Design review of a minibinder against a phage coil-containing protein

The binder covered a largely hydrophobic, mostly helical surface of a coil-containing protein from an unclassified Caudoviricetes phage. Valine and leucine side chains made up much of this surface, with polar residues between them and around the edge.

Target sequence: MQLFDIDYKKVEEVVVALQARNLSEEELKTMSVDQLASHVEFVNSSLRPLHVMVGALQDHTRKAKLMMQDKCVHPGEFRQSDSDNDPHNPRREWWCSKCGANI

Starting binder sequence: GPMTLRELAEQALEDAKQSVDENSDDLPEVLLILIRALIRLMELYDQAEEDGDYETAGDIQKLIEYALELIQEAIDSIQANQ

Structure prediction before any mutation:
Amino acid sequence: MQLFDIDYKKVEEVVVALQARNLSEEELKTMSVDQLASHVEFVNSSLRPLHVMVGALQDHTRKAKLMMQDKCVHPGEFRQSDSDNDPHNPRREWWCSKCGANI
Amino acid sequence: GPMTLRELAEQALEDAKQSVDENSDDLPEVLLILIRALIRLMELYDQAEEDGDYETAGDIQKLIEYALELIQEAIDSIQANQ
């Protein structure tokens, strides 16, 4: 499974570095505009790989779910419909409660 | 008897949520807590798949998805506060 190819040790090191530079409001008040701009850039550049990690993991999970849904035979006892059978919607929506697919 | 993989995963996430509540004013600490919980959930997920317990693996995957949403929220909050 490719879900766990991420180098979590490196990710943890980035967060530890961010935590080590978690400046208090009092510390921020003593900084010049240039120092504050550098701090903002440090925070943003530190967060960028975490955004990438989260996005990659969410994408992987979505793809795995779609593959599971495509392979499911949707057994009859798991086929569900909206309990609210709206008469203005001539096509009732059905789904498989085993895998979550629309059918 | 010993805890099941699903119970261990639920415990890990619940313990992380408790720690987040205790550290809610320290967003980098919140992020670290959640990433460590995510790593633990992924280890438990891998074990469930190795055991062939795909129902449990699916339940743990839902916990992983939730942890990722919390991590995203923490990242966004840190970015918004600078």
């Amino acid at each position: 499974m490719q879900l766990f190819d991420i180098d979590y040790k490196k990710v943890e090191e980035v967060v530890v570095a961010l935590q080590a530079r978690n400046l208090s409001e009092e510390e921020l008040k003593t900084m010049s505009v240039d120092q504050l701009a550098s701090h903002v850039e440090f925070v943003n550049s530190s967060l960028r790989p975490l955004h990438v990690m989260v996005g990659a993991l969410q994408d992987h999970t979505r793809k795995a779910k779609l593959m599971m849904q495509d392979k499911c035979v949707h057994p009859g006892e798991f086929r569900q419909s909206d309990s609210d059978n709206d008469p203005h919607n001539p096509r009732r929506e059905w789904w498989c409660s085993k895998c979550g697919a629309n059918i | 008897g010993p805890m099941t993989l699903r119970e261990l995963a639920e415990q890990a996430l619940e313990d992380a949520k408790q720690s987040v509540d205790e550290n809610s004013d320290d967003l980098p600490e919140v992020l670290l807590i959640l990433i460590r919980a995510l790593i633990r959930l992924m280890e438990l997920y891998d074990q469930a798949e190795e055991d062939g317990d795909y129902e449990t693996a699916g339940d743990i995957q839902k916990l992983i998805e939730y942890a990722l949403e919390l991590i995203q929220e923490a990242i966004d909050s840190i970015q918004a506060n600078q």

The binder, 82 residues long, presented its second and third helices to this surface. Helix 2 ran past target residues Gln19, Val15, Glu12, Tyr8 and Phe4, while helix 3 followed the target from Thr61 through Leu57 and Val54 to Leu47. All structures and binding changes came from computational prediction, and none were measured in the lab. Each mutant carried one substitution in the binder and was compared with the parent, meaning the best design up to that point.

Introduced into the starting binder, glutamine in place of Glu29 was a neutral change for predicted binding. The glutamate, early in helix 2, formed a hydrogen bond with target Gln19, and the glutamine did the same. An amide can make this bond as well as a carboxylate can, so the charge appeared dispensable. The parent was retained.

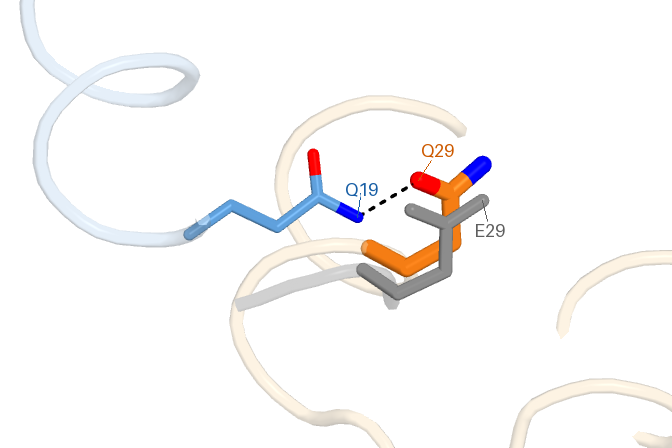
Glutamine in place of binder Glu29 beside target Gln19, with the old side chain in gray, the new one in orange and target residues in blue. The close-ups each come from a single predicted structure, whose polar contacts are dashed; some don't hold up in repeat predictions, and the text doesn't count them.

The model indicated that serine in place of Gln82 left the interface about as strong as before. At the binder's C-terminus, the glutamine lay against target Val40 and Val43 and hydrogen-bonded to Asn44, whereas the shorter serine reached only Val43. The lost contacts probably counted for little at a flexible chain end. Gln82 stayed.

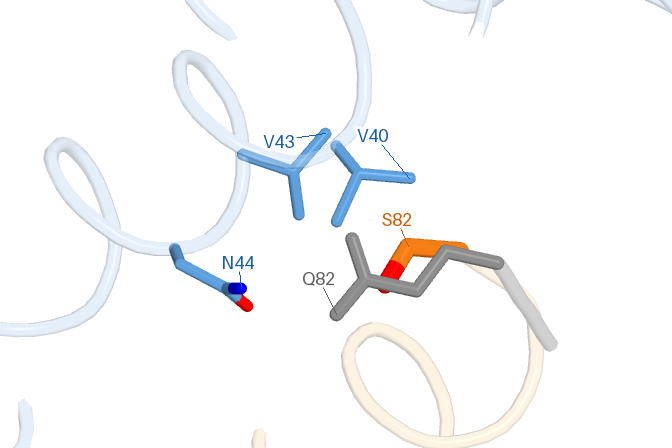
Serine in place of binder Gln82, with target Val40, Val43 and Asn44.

Next came histidine in place of Glu65, which hurt predicted binding. The glutamate, in helix 3, rested against target Thr61, but the mutant could not be placed on the target with confidence. A rigid ring may have fitted less easily than a flexible chain, or the negative charge may have mattered. The substitution was dropped.

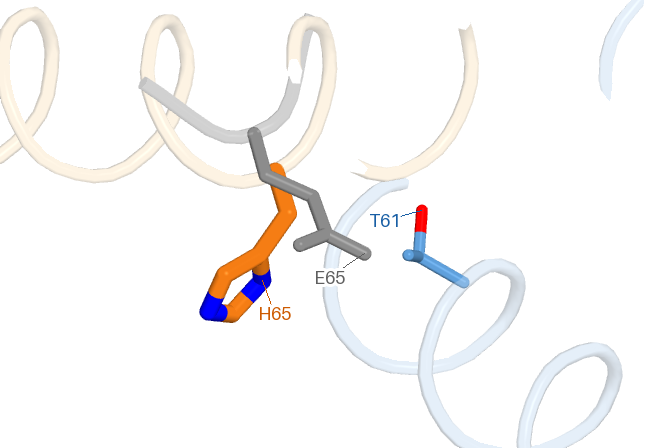
Histidine in place of binder Glu65, with target Thr61.

When arginine in place of Glu49 was modeled, the complex was destabilized. Neither side chain at this helix 2 position touched the target consistently, so the contacts did not explain the result. Reversing the charge may have had an indirect effect. The parent kept its glutamate.

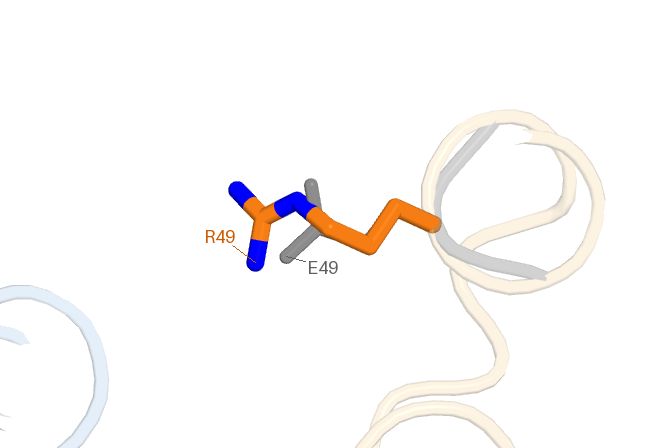
Arginine in place of binder Glu49, with the old binder laid onto the new pose and no target residue near enough to draw.

With glutamine in place of Leu68, the binder was expected to bind much less strongly. The leucine, in the middle of helix 3, sat against target Leu57 and Gln58, and without it the model found no reliable arrangement of the complex. A long side chain ending in a polar amide was plausibly a poor match for the hydrophobic surface around target Leu57. The mutant was set aside.

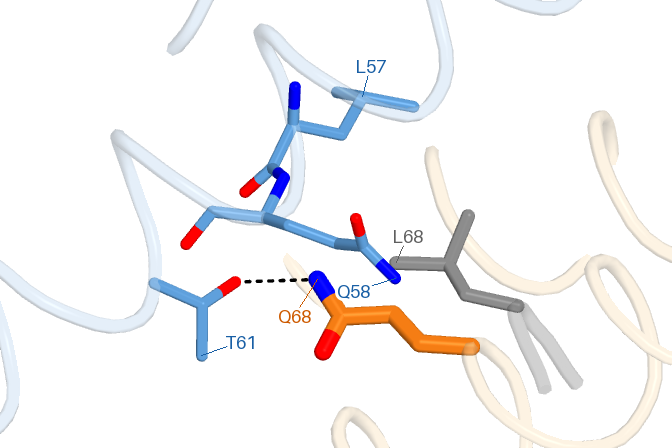
Glutamine in place of binder Leu68, with target Leu57, Gln58 and Thr61.

Against the target, the form with valine in place of Ile78 was predicted to perform on a par with the parent. Both residues, near the end of helix 3, made contact with target Leu47. Valine is one carbon smaller and similarly branched, which was apparently enough for this contact. Ile78 remained.

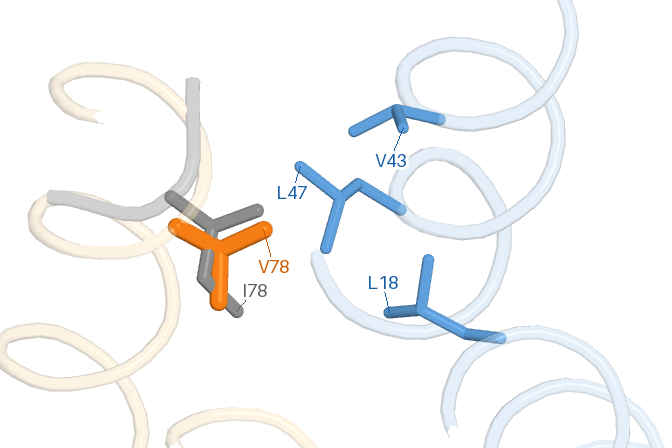
Valine in place of binder Ile78, with target Leu18, Val43 and Leu47.

Introduced into the binder, threonine in place of Leu68 was an improvement for predicted binding. Where the leucine had touched target Leu57 and Gln58, the threonine touched Val54 and Leu57. Helix 2 also gained contacts, with binder Ile35 meeting target Glu12 and binder Leu38 meeting target Met53 and Leu57. Threonine is polar, like the glutamine tried earlier, but it is short and offers a methyl group for packing, so its compactness may have let the helices settle more closely onto the target. This mutant became the parent.

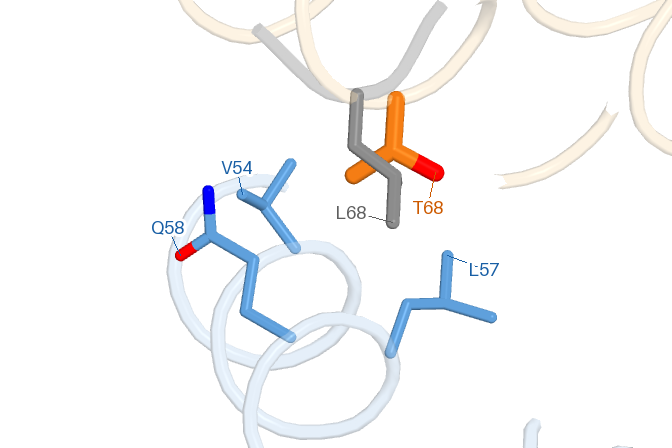
Threonine in place of binder Leu68, with target Val54, Leu57 and Gln58.

According to the model, valine in place of Ile35 strengthened the interface. Both side chains, in helix 2, lay against target Glu12. Further along the helix, binder Met42 lost contact with target Leu3, and binder Asp46 with target Phe4. A smaller branched residue may have fitted better, although the contacts themselves gave no reason for the gain. The new parent carried Val35 and Thr68.

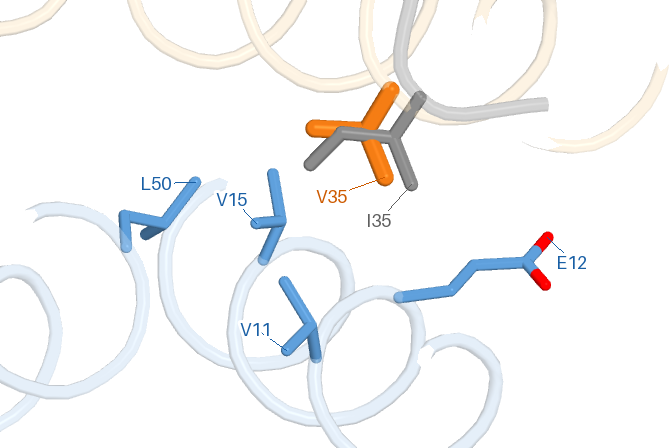
Valine in place of binder Ile35, with target Val11, Glu12, Val15 and Leu50.

The next substitution was tryptophan in place of Thr68, and it badly hurt predicted binding. The threonine had fitted against target Val54 and Leu57, whereas the mutant's placement on the target was uncertain. Taken with the leucine and glutamine results, this suggested a site with limited room, which tolerated leucine, preferred something smaller and could not house an indole ring. Thr68 was kept.

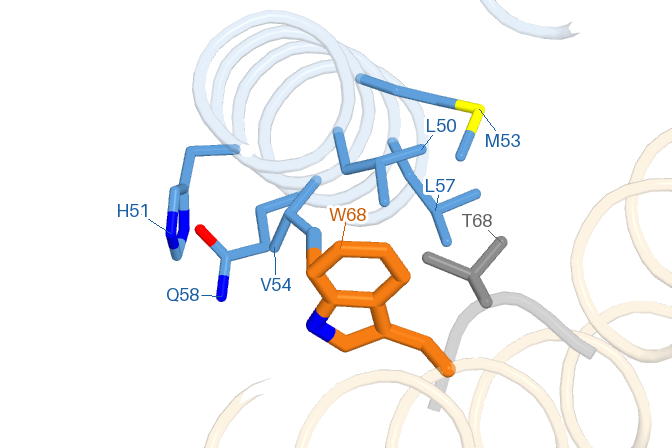
Tryptophan in place of binder Thr68, with target Leu50, His51, Met53, Val54, Leu57 and Gln58.

When alanine in place of Ile71 was modeled, the complex became less stable. The isoleucine reached from helix 3 to target Met53 and Val54, while the alanine made no lasting contact. On helix 2, binder Val35, Met42 and Tyr45 gained contacts with target Val11, Leu3 and His60, respectively, but binder Arg36 and Ile39 no longer packed against target Glu12, nor binder Leu38 against target Met53. The isoleucine's hydrophobic bulk seemed to be needed, and it was retained.

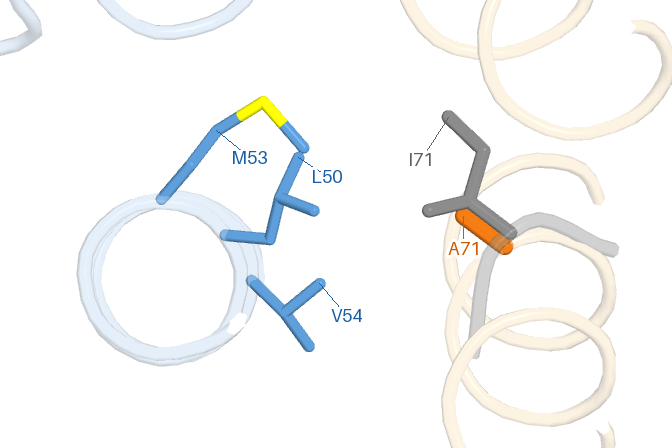
Alanine in place of binder Ile71, with target Leu50, Met53 and Val54.

With leucine in place of Glu49, the binder was expected to bind about as strongly as before. In this parent the glutamate only grazed target Met1, and the leucine found no consistent partner, although binder Met42 regained target Leu3. Since removing the negative charge was tolerated, the earlier loss may have come from arginine's positive charge or length. The parent was unchanged.

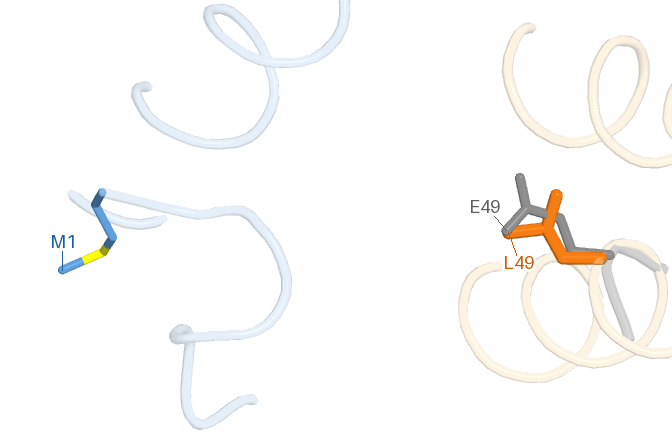
Leucine in place of binder Glu49, with target Met1.

The form with alanine in place of Leu32 performed far worse than the parent in the prediction. The leucine, in helix 2, covered target Val15 and Val16, whereas the alanine touched Gln19 instead. Binder Val35 and Ile39 also lost contact with target Glu12. A lone methyl group probably could not cover the valines, loosening this stretch of the helix. Leu32 stayed.

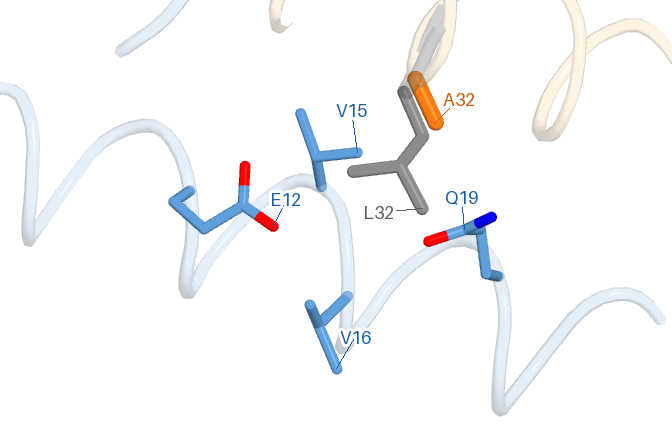
Alanine in place of binder Leu32, with target Glu12, Val15, Val16 and Gln19.

Introduced into helix 2, valine in place of Leu38 was a setback for predicted binding. The leucine spanned target Met53 and Leu57, and the valine kept only Leu57. Binder Met42 and Asp46 picked up target Leu3 and Phe4, respectively, and binder Gln61 formed a hydrogen bond with target His60, but these gains evidently did not compensate. The reach of leucine appeared to matter, and the substitution was not adopted.

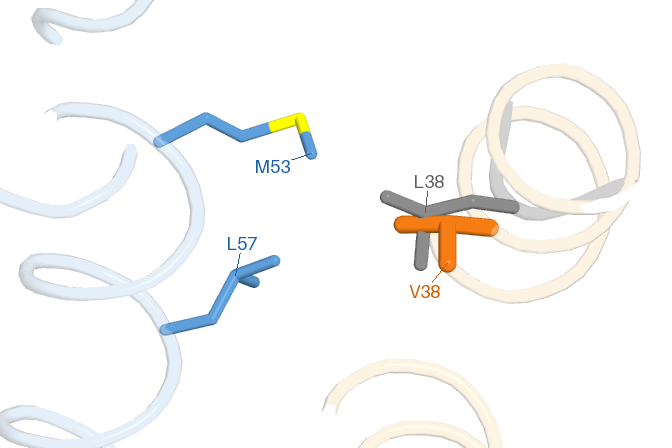
Valine in place of binder Leu38, with target Met53 and Leu57.

In the model, tryptophan in place of Arg36 greatly weakened the interface. The arginine, in helix 2, both lay along target Glu12 and formed a salt bridge with it. The mutant gave no dependable binding geometry. Tryptophan cannot pair with that negative charge, and its bulk may have added to the loss. Arg36 was kept.

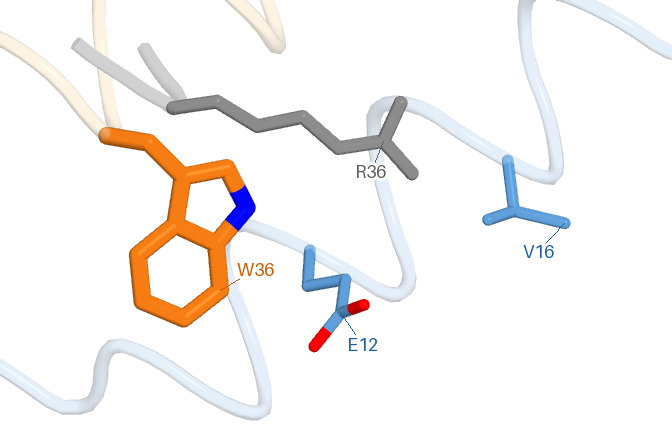
Tryptophan in place of binder Arg36, with target Glu12 and Val16.

Next was tryptophan in place of Gln61, which helped predicted binding. The glutamine, in helix 3, only brushed target His60, Thr61 and Ala64. The tryptophan packed against target Phe4 and His60 and hydrogen-bonded to Thr61. Binder Met42 gained target Leu3 and Phe4, and binder Asp46 gained target Leu3, although binder Thr68 lost target Leu57. The indole, with its broad face and hydrogen-bond donor, probably filled space beside aromatic neighbors that glutamine had left open. This mutant became the parent.

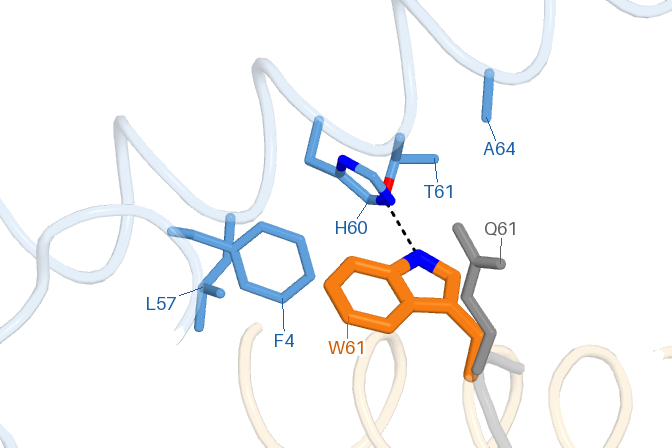
Tryptophan in place of binder Gln61, with target Phe4, Leu57, His60, Thr61 and Ala64.

When glutamate in place of Asp46 was modeled, the stability of the complex was essentially unaffected. The aspartate, in helix 2, rested on target Leu3, while the longer glutamate only skimmed Met1. Target Leu3 gained binder Tyr45 as a partner and lost binder Met42, so contacts at this edge seemed to be exchanged at little cost. Asp46 was retained.

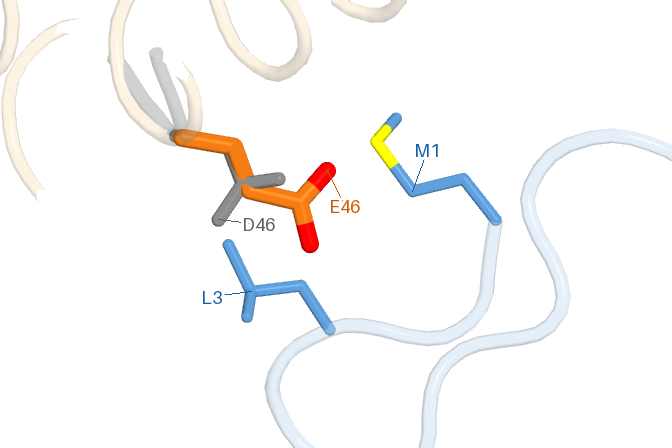
Glutamate in place of binder Asp46, with target Met1 and Leu3.

The best design overall carried valine in place of Ile35, tryptophan in place of Gln61 and threonine in place of Leu68. Its predicted binding was far better than that of the starting binder, and its interface was modeled with confidence.

Final binder sequence: GPMTLRELAEQALEDAKQSVDENSDDLPEVLLILVRALIRLMELYDQAEEDGDYETAGDIWKLIEYATELIQEAIDSIQANQ

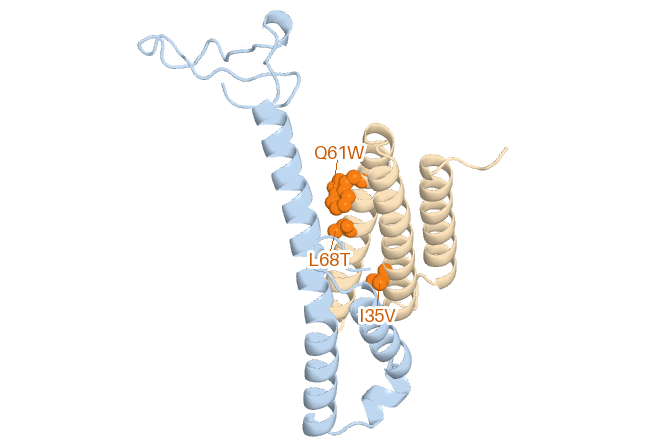
The whole final complex, with the target in pale blue, the binder in pale orange and the side chains that differ from the start as orange spheres.

For this target, the predictions favored hydrophobic side chains large enough to cover its nonpolar surface: binder Leu32 on target Val15 and Val16, binder Leu38 on target Met53 and Leu57, and binder Ile71 on target Met53. They also favored arginine at binder position 36 to pair with target Glu12, and tryptophan at position 61 against target Phe4, His60 and Thr61. Compact branched residues did best at position 35, with valine beside target Glu12, and at position 68, with threonine beside target Val54. Binder positions 29, 46, 78 and 82 tolerated the substitutions tried, and position 49 tolerated leucine. The predictions argued against shortening binder residues 32, 38 or 71, against tryptophan at 36, against glutamine or tryptophan at 68, and against histidine at 65 or arginine at 49.